Designing a nanobody against cytochrome c-552

The surface of cytochrome c-552 that this nanobody covers is built from helices and loops, with aromatic, aliphatic and proline side chains lying among polar groups that offer hydrogen bonds. All structures and outcomes described here are computed predictions, not experimental measurements.

The target sequence is: MRHKGWAYALAILGLGLSFAQTGQALYGQFCASCHQTNGQGLPKTFPPLAGHVQEILAQKDGRTYLMDVVLFGLQGAIQVKGQAYNGVMPAWGPQLKDDQIAAILNYLAQAFGNKPPKGFKPYTAAEVAKERAKKLTPDKVYALRKALKL

The starting nanobody is: QVQLVESGGGLVQAGGSLRLSCAASRRTLSIYSMAWFRQAPGKEREFVAKIRWSDGSTTYGDSVKGRFTISRDKGKNTVYLQMDSLKPEDTAVYYCAATVFIRFRGGIVPRLYWGQGTQVTVSS

The two are predicted to dock like this:
Amino acid sequence: MRHKGWAYALAILGLGLSFAQTGQALYGQFCASCHQTNGQGLPKTFPPLAGHVQEILAQKDGRTYLMDVVLFGLQGAIQVKGQAYNGVMPAWGPQLKDDQIAAILNYLAQAFGNKPPKGFKPYTAAEVAKERAKKLTPDKVYALRKALKL
Amino acid sequence: QVQLVESGGGLVQAGGSLRLSCAASRRTLSIYSMAWFRQAPGKEREFVAKIRWSDGSTTYGDSVKGRFTISRDKGKNTVYLQMDSLKPEDTAVYYCAATVFIRFRGGIVPRLYWGQGTQVTVSS
Repeated sequence: MRHKGWAYALAILGLGLSFAQTGQALYGQFCASCHQTNGQGLPKTFPPLAGHVQEILAQKDGRTYLMDVVLFGLQGAIQVKGQAYNGVMPAWGPQLKDDQIAAILNYLAQAFGNKPPKGFKPYTAAEVAKERAKKLTPDKVYALRKALKL
Repeated sequence: QVQLVESGGGLVQAGGSLRLSCAASRRTLSIYSMAWFRQAPGKEREFVAKIRWSDGSTTYGDSVKGRFTISRDKGKNTVYLQMDSLKPEDTAVYYCAATVFIRFRGGIVPRLYWGQGTQVTVSS
């Protein structure tokens, strides 16, 4: 009879870990082929996420921009940590559900040594759904990138 | 599954030339880009060159600029690396890499594939 409280505690911990592992597993499935499992990318080919996601999230519109890259893709020449990249990040919106995209974004915010900014709140499926409805093009996402102080 | 097969490696004298090839095994592939990387013993893998499949635009690593030329044959799904003015420092295993669009859940997603590598040895 005294053991029922322990079962609830384990279930709560299991649910709390499920979001982090789900985002990590989705990253491994869809992102790591290019950005690598350690988030370091490949020189001149795929930009690092390690140490860069936190730079993005520190910007005023960075939260929205990061979501837009995953939803709608990105193309055009950018600078990441002093290195030039000029490739295509395809849109993942058509292949992933809103909660899956939120899980990936929440993983990125704290993975690879990234530290989320003060006051960071987790992405939600509802937030992703609202942004998805904007149907931005990769060129529009590129313009948002260029407006950031990166 | 995409398989990349490198060929053309071998032993060459300093100042000489060598041409590497890398063929992708599946003819229905939608290649976005192909690249060459190299790894010398005890060193990290180094970027050599990249070519975008659609328009042929190229990028080179600083250590090979002006000496190496990347090219492609779209009909054969093959990328080439012409290596001129070779130096002993170019000695490495050379790896082909390809970013390929594949079908997934009714959409198109990119995947990165690696070849097994081919040895290039430049003697002084």

Residues are numbered sequentially along each chain, without an antibody numbering scheme. The target's helices supply Gln29, Phe30, Ser33 and Gln95, while its loops supply Leu42 through Phe46, Asn86 through Val88, Pro90 and Trp92. The binder meets them with its framework and its three variable loops, CDR1, CDR2 and CDR3. Every substitution is in the binder, and each trial is compared with the reference, the best design so far.

What does L112K do in CDR3? It is inferior by the score. The binder's Leu112 rests against target Ser33 and Phe46, and its backbone hydrogen-bonds to Ser33. With lysine, the binder cannot be placed reliably, plausibly because a charge is costly to bury beside a nonpolar ring. Leucine stays.

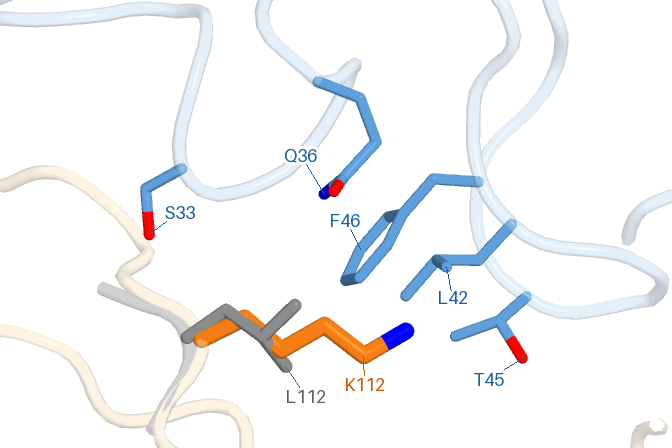
L112K is laid onto the earlier design's pose, with the old side chain gray, the new one orange and target Ser33, Leu42 and Phe46 blue. The close-ups each come from a single predicted structure, whose polar contacts are dashed; a bond that most other predictions lack is treated as absent in the text.

How does R111L, next door in CDR3, fare? The calculation disfavors it. The binder's Arg111 hydrogen-bonds to the backbone of target Gln29, and the variant has no dependable binding geometry. A leucine side chain cannot donate a hydrogen bond, so the loop may lose a polar anchor. Arginine is retained.

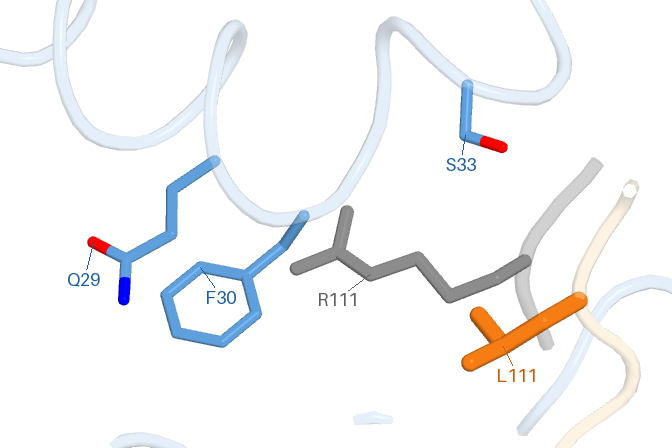
R111L is shown with target Gln29, Phe30 and Ser33.

What follows from Y32M in CDR1? The score is about level, and the reference stands. The binder's Tyr32 touches target Gly87 and Val88, whereas methionine reaches only Val88. This suggests that the Gly87 contact contributes little.

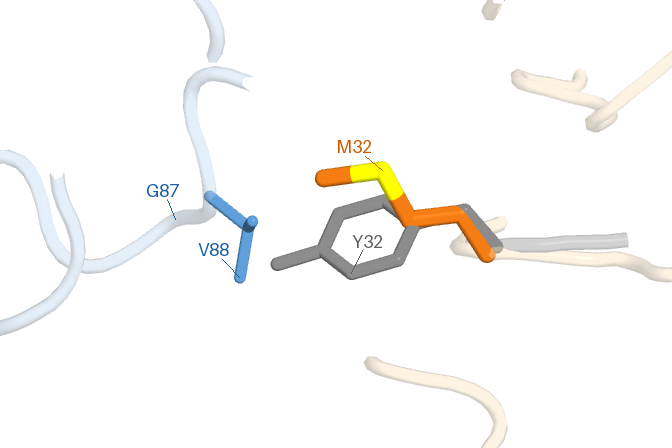
Y32M appears beside target Gly87 and Val88.

How does L112T in CDR3 compare? It is far inferior by the score and is dropped. The modelled complex becomes uncertain. Threonine is short, polar and branched close to the backbone, so it probably cannot cover target Phe46 as leucine does.

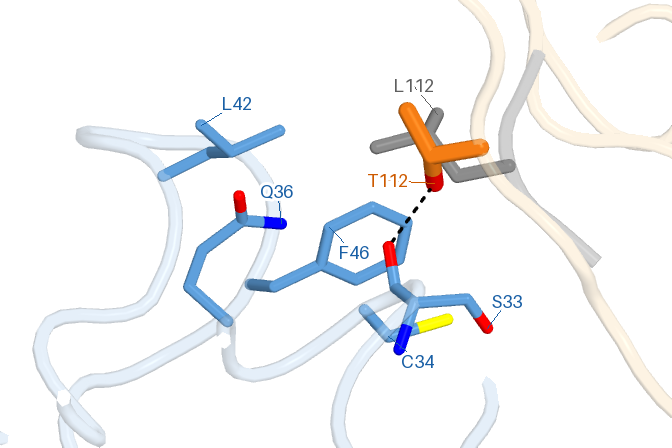
L112T is drawn with target Ser33, Cys34, Leu42 and Phe46.

What is the effect of T28V in CDR1? The calculation is essentially indifferent, so threonine remains. Neither side chain makes a consistent contact with the target. Elsewhere, binder Tyr32 loses touch with target Gly87, and binder Lys50 with target Thr45, at no evident cost.

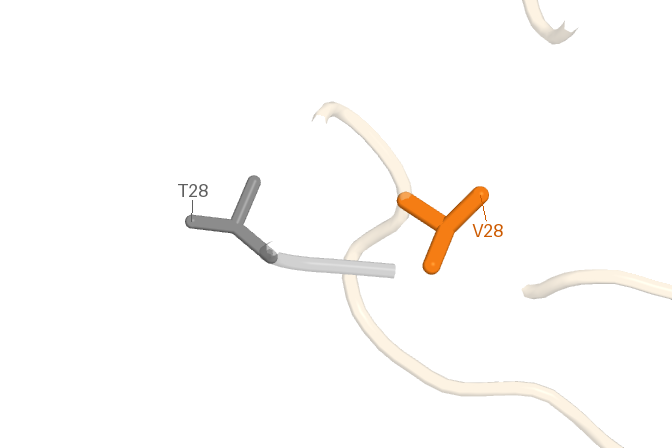
T28V is shown with the old binder laid onto the new pose and no target residue near enough to draw.

What happens with L112Y in CDR3? It is superior by the score and becomes the reference. Tyrosine keeps the backbone hydrogen bond to target Ser33 and the contact with Phe46, while trading packing against Ser33 for Leu42 and Thr45. Its broad ring probably covers this largely nonpolar patch more fully than leucine. The gain comes although binder Tyr32, Lys50 and Thr99 lose their packing against target Gly87, Thr45 and Phe46, respectively.

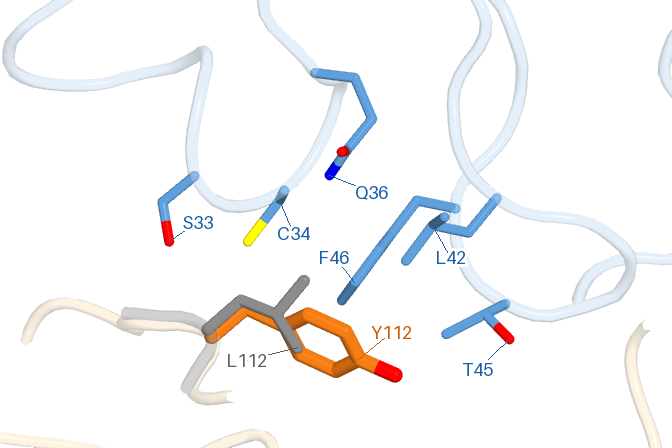
L112Y is shown among target Ser33, Leu42, Thr45 and Phe46.

How do F104Y, G107M and P110L act together in CDR3? The calculation strongly disfavors them, and none is kept. In the reference, binder Phe104 lies against target Phe30, binder Gly107 grazes target Gln95, and binder Pro110 sits on target Pro90 and Trp92. The variant has no trustworthy placement, and this trial alone cannot assign the blame.

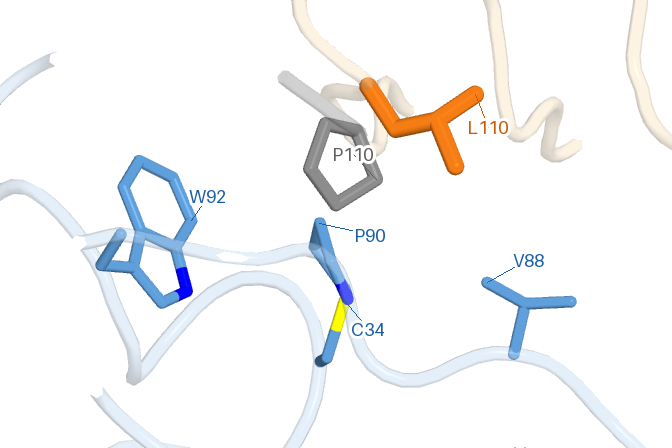
P110L, from the combined substitutions, is drawn with target Val88, Pro90 and Trp92.

Where does Y32V in CDR1 leave the design? It comes out inferior by the score, so the reference is unchanged. Tyrosine contacts target Val88, while valine finds no lasting partner. In this version of the binder, the shorter side chain seems not to reach.

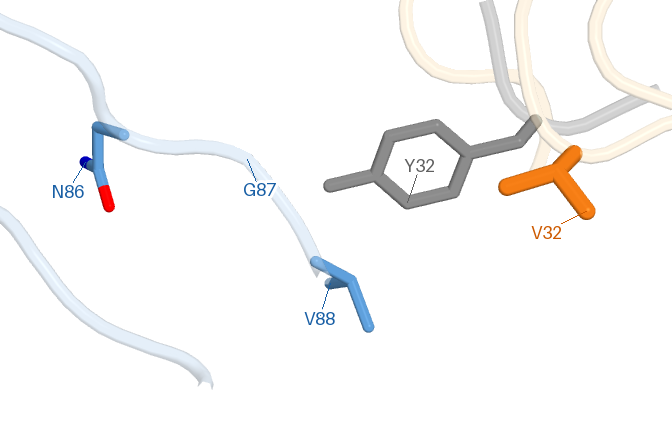
Y32V appears with target Asn86, Gly87 and Val88.

What does G107M in CDR3 do alone? It is heavily disfavored by the calculation and is set aside. Glycine only brushes target Gln95, yet with methionine the binder's position becomes unclear. So faint a starting contact does not explain so large an effect.

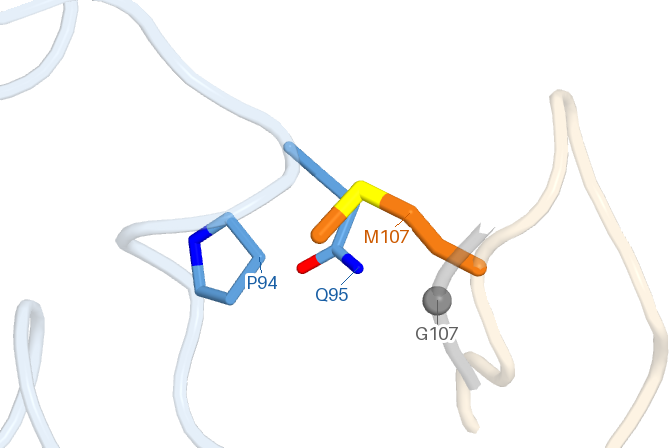
G107M is laid onto the earlier design's pose beside target Pro94 and Gln95.

And what does P110L in CDR3 do alone? By the score it is far inferior, and proline stays. The binder's Pro110 nestles against the rings of target Pro90 and Trp92, while the leucine variant yields no reliable complex. Both residues are nonpolar, so the likely difference lies in proline's compact shape or its restraint of the loop backbone.

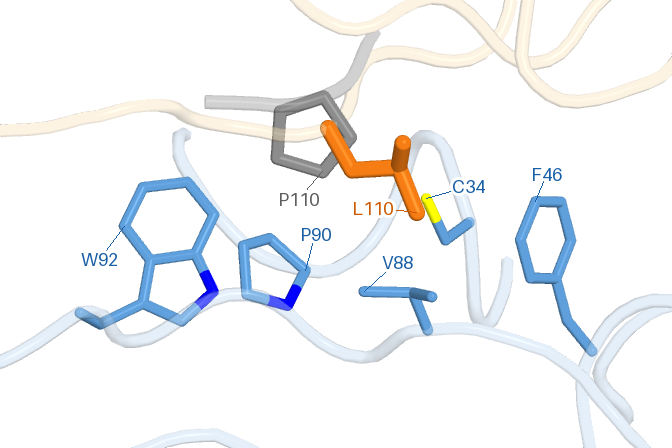
P110L is shown with target Phe46, Val88, Pro90 and Trp92.

How does T99L in CDR3 turn out? The calculation favors it, and it joins L112Y in the reference. Threonine scarcely reaches target Phe46, whereas leucine packs against it. A longer, wholly nonpolar side chain is presumably a better partner for that ring. Nearby, binder Phe101 gains a contact with target Pro90.

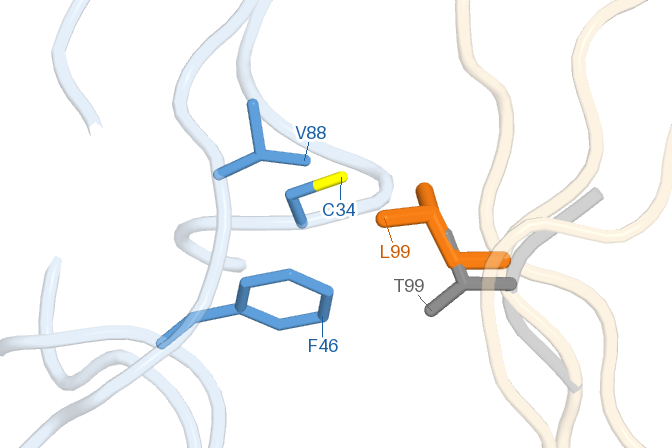
T99L is drawn with target Cys34, Phe46 and Val88.

What do F104Y, G107M and P110L do now that the binder carries Leu99? They are again far inferior by the score, and the reference holds. Its CDR3 contacts with target Phe30, Pro90 and Trp92 give way to an uncertain arrangement. Removing binder Pro110 is a plausible cause, although G107M also fares badly alone in the earlier background.

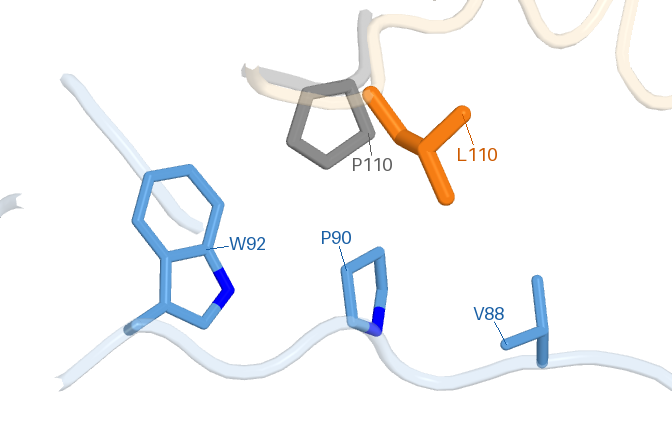
P110L is laid onto the earlier design's pose near target Val88, Pro90 and Trp92.

What comes of combining Y32V in CDR1 with F104Y and G107M in CDR3? The set is superior by the score, and all three enter the reference. Binder Val32 keeps tyrosine's contact with target Val88. Binder Tyr104, with its added hydroxyl, hydrogen-bonds to target Gln29 instead of packing against Phe30, while binder Met107 lies against target Phe30 and Gln95. Elsewhere, binder Lys50 gains a hydrogen bond to the backbone of target Asn86, the backbone of binder Ile108 bonds to target Gln95, and binder Val109 reaches target Phe30.

Both Y32V and G107M are disfavored singly in an earlier reference, so context evidently matters. One reading is that the binder's Tyr104 leaves room on target Phe30 for methionine, provided binder Pro110 still shapes the loop. No variant isolates that effect, and the credit belongs to the set.

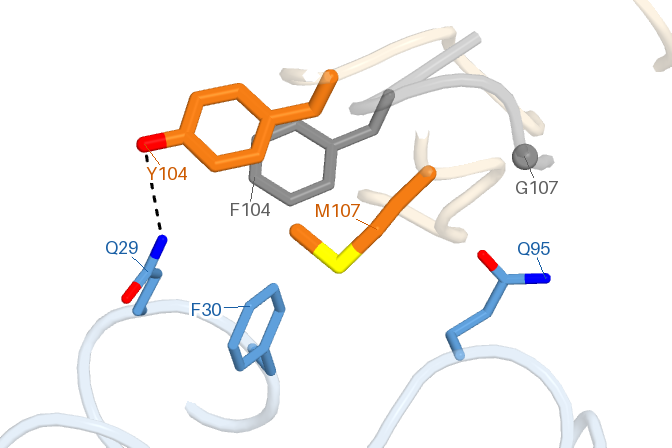
F104Y and G107M are shown with target Gln29, Phe30 and Gln95.

What comes of combining V32L in CDR1 with P110L and R111G in CDR3? The calculation disfavors this set by a wide margin, and it is discarded. In the reference these positions meet target Val88, the Pro90 and Trp92 pair, and the Gln29 backbone, respectively. The variant's contacts cannot be read with confidence. Losing the proline and arginine is a likely cause, given the earlier single substitutions, but leucine's effect at binder position 32 is unknown.

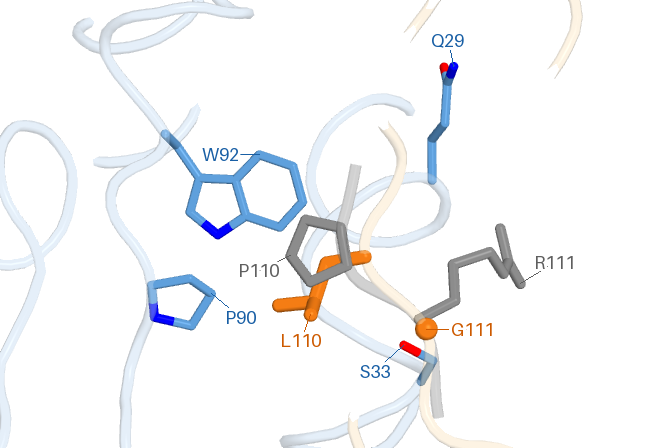
P110L and R111G appear with target Gln29, Ser33, Pro90 and Trp92.

How do F101V, M107N and Y112F fare together in CDR3? They are far inferior by the score and are not adopted. In the reference, binder Phe101 covers target Pro90, binder Met107 covers target Phe30 and Gln95, and binder Tyr112 meets target Ser33, Leu42 and Phe46. The variant settles into no convincing position. It loses an aromatic ring, swaps a nonpolar chain for a shorter amide and sheds a hydroxyl, and any of these might contribute.

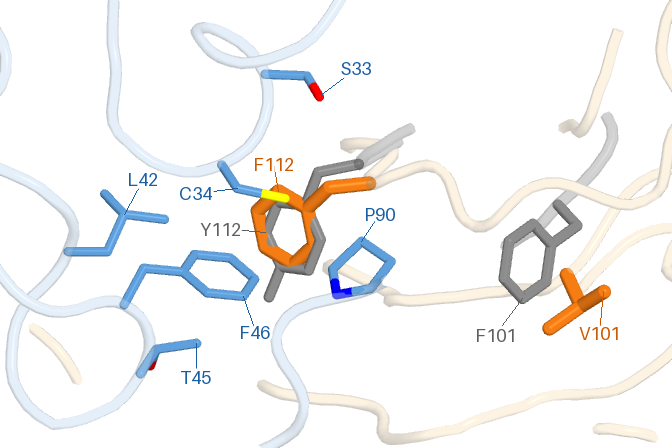
Y112F and F101V are drawn with target Ser33, Leu42, Phe46 and Pro90.

What does I108R do in CDR3? It is disfavored by the calculation, so isoleucine stays. The hydrogen bond to target Gln95 survives, as is reasonable for one made by the binder's backbone. However, the adjacent binder Met107 loses contact with target Phe30, suggesting that the long, charged arginine disturbs its neighbor's packing.

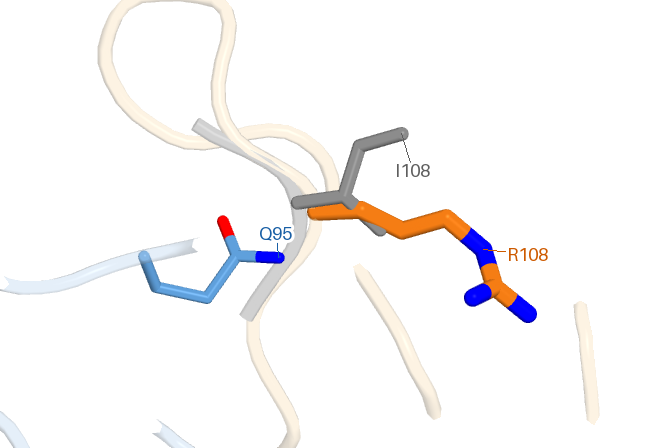
I108R is shown beside target Gln95.

The best design overall carries Y32V, T99L, F104Y, G107M and L112Y. It is far superior to the start by the score, and its interface is predicted with confidence.

Its sequence is: QVQLVESGGGLVQAGGSLRLSCAASRRTLSIVSMAWFRQAPGKEREFVAKIRWSDGSTTYGDSVKGRFTISRDKGKNTVYLQMDSLKPEDTAVYYCAALVFIRYRGMIVPRYYWGQGTQVTVSS

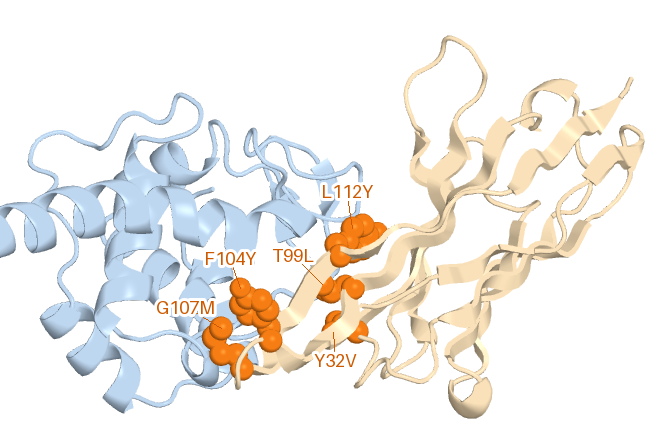
The final complex is shown with the target pale blue, the binder pale orange and the side chains that differ from the start as orange spheres.

The predictions favor a binder whose CDR3 covers the target's nonpolar side chains: leucine at 99 against target Phe46, tyrosine at 112 across target Leu42 and Phe46, and proline at 110 against target Pro90 and Trp92. Binder Phe101 and Val109 extend that cover. Tyrosine at 104 and methionine at 107, which engage target Gln29, Phe30 and Gln95, are favored as a group with valine at 32, which touches target Val88.

Polar contacts complete the predicted interface. Binder Arg111 bonds to the backbone of target Gln29, and the binder's backbone at 108 and 112 bonds to target Gln95 and Ser33. Among positions never varied, the binder's CDR2 residues Lys50 and Arg52 bond to target Asn86, its Asp62 forms a salt bridge with target Lys44, and its framework aromatics Phe37, Phe47 and Trp114 cover target Leu42 through Lys44. The predictions argue against lysine or threonine at binder position 112, leucine at 110 or 111, and arginine at 108, and against assuming that a substitution behaves alone as it does in combination.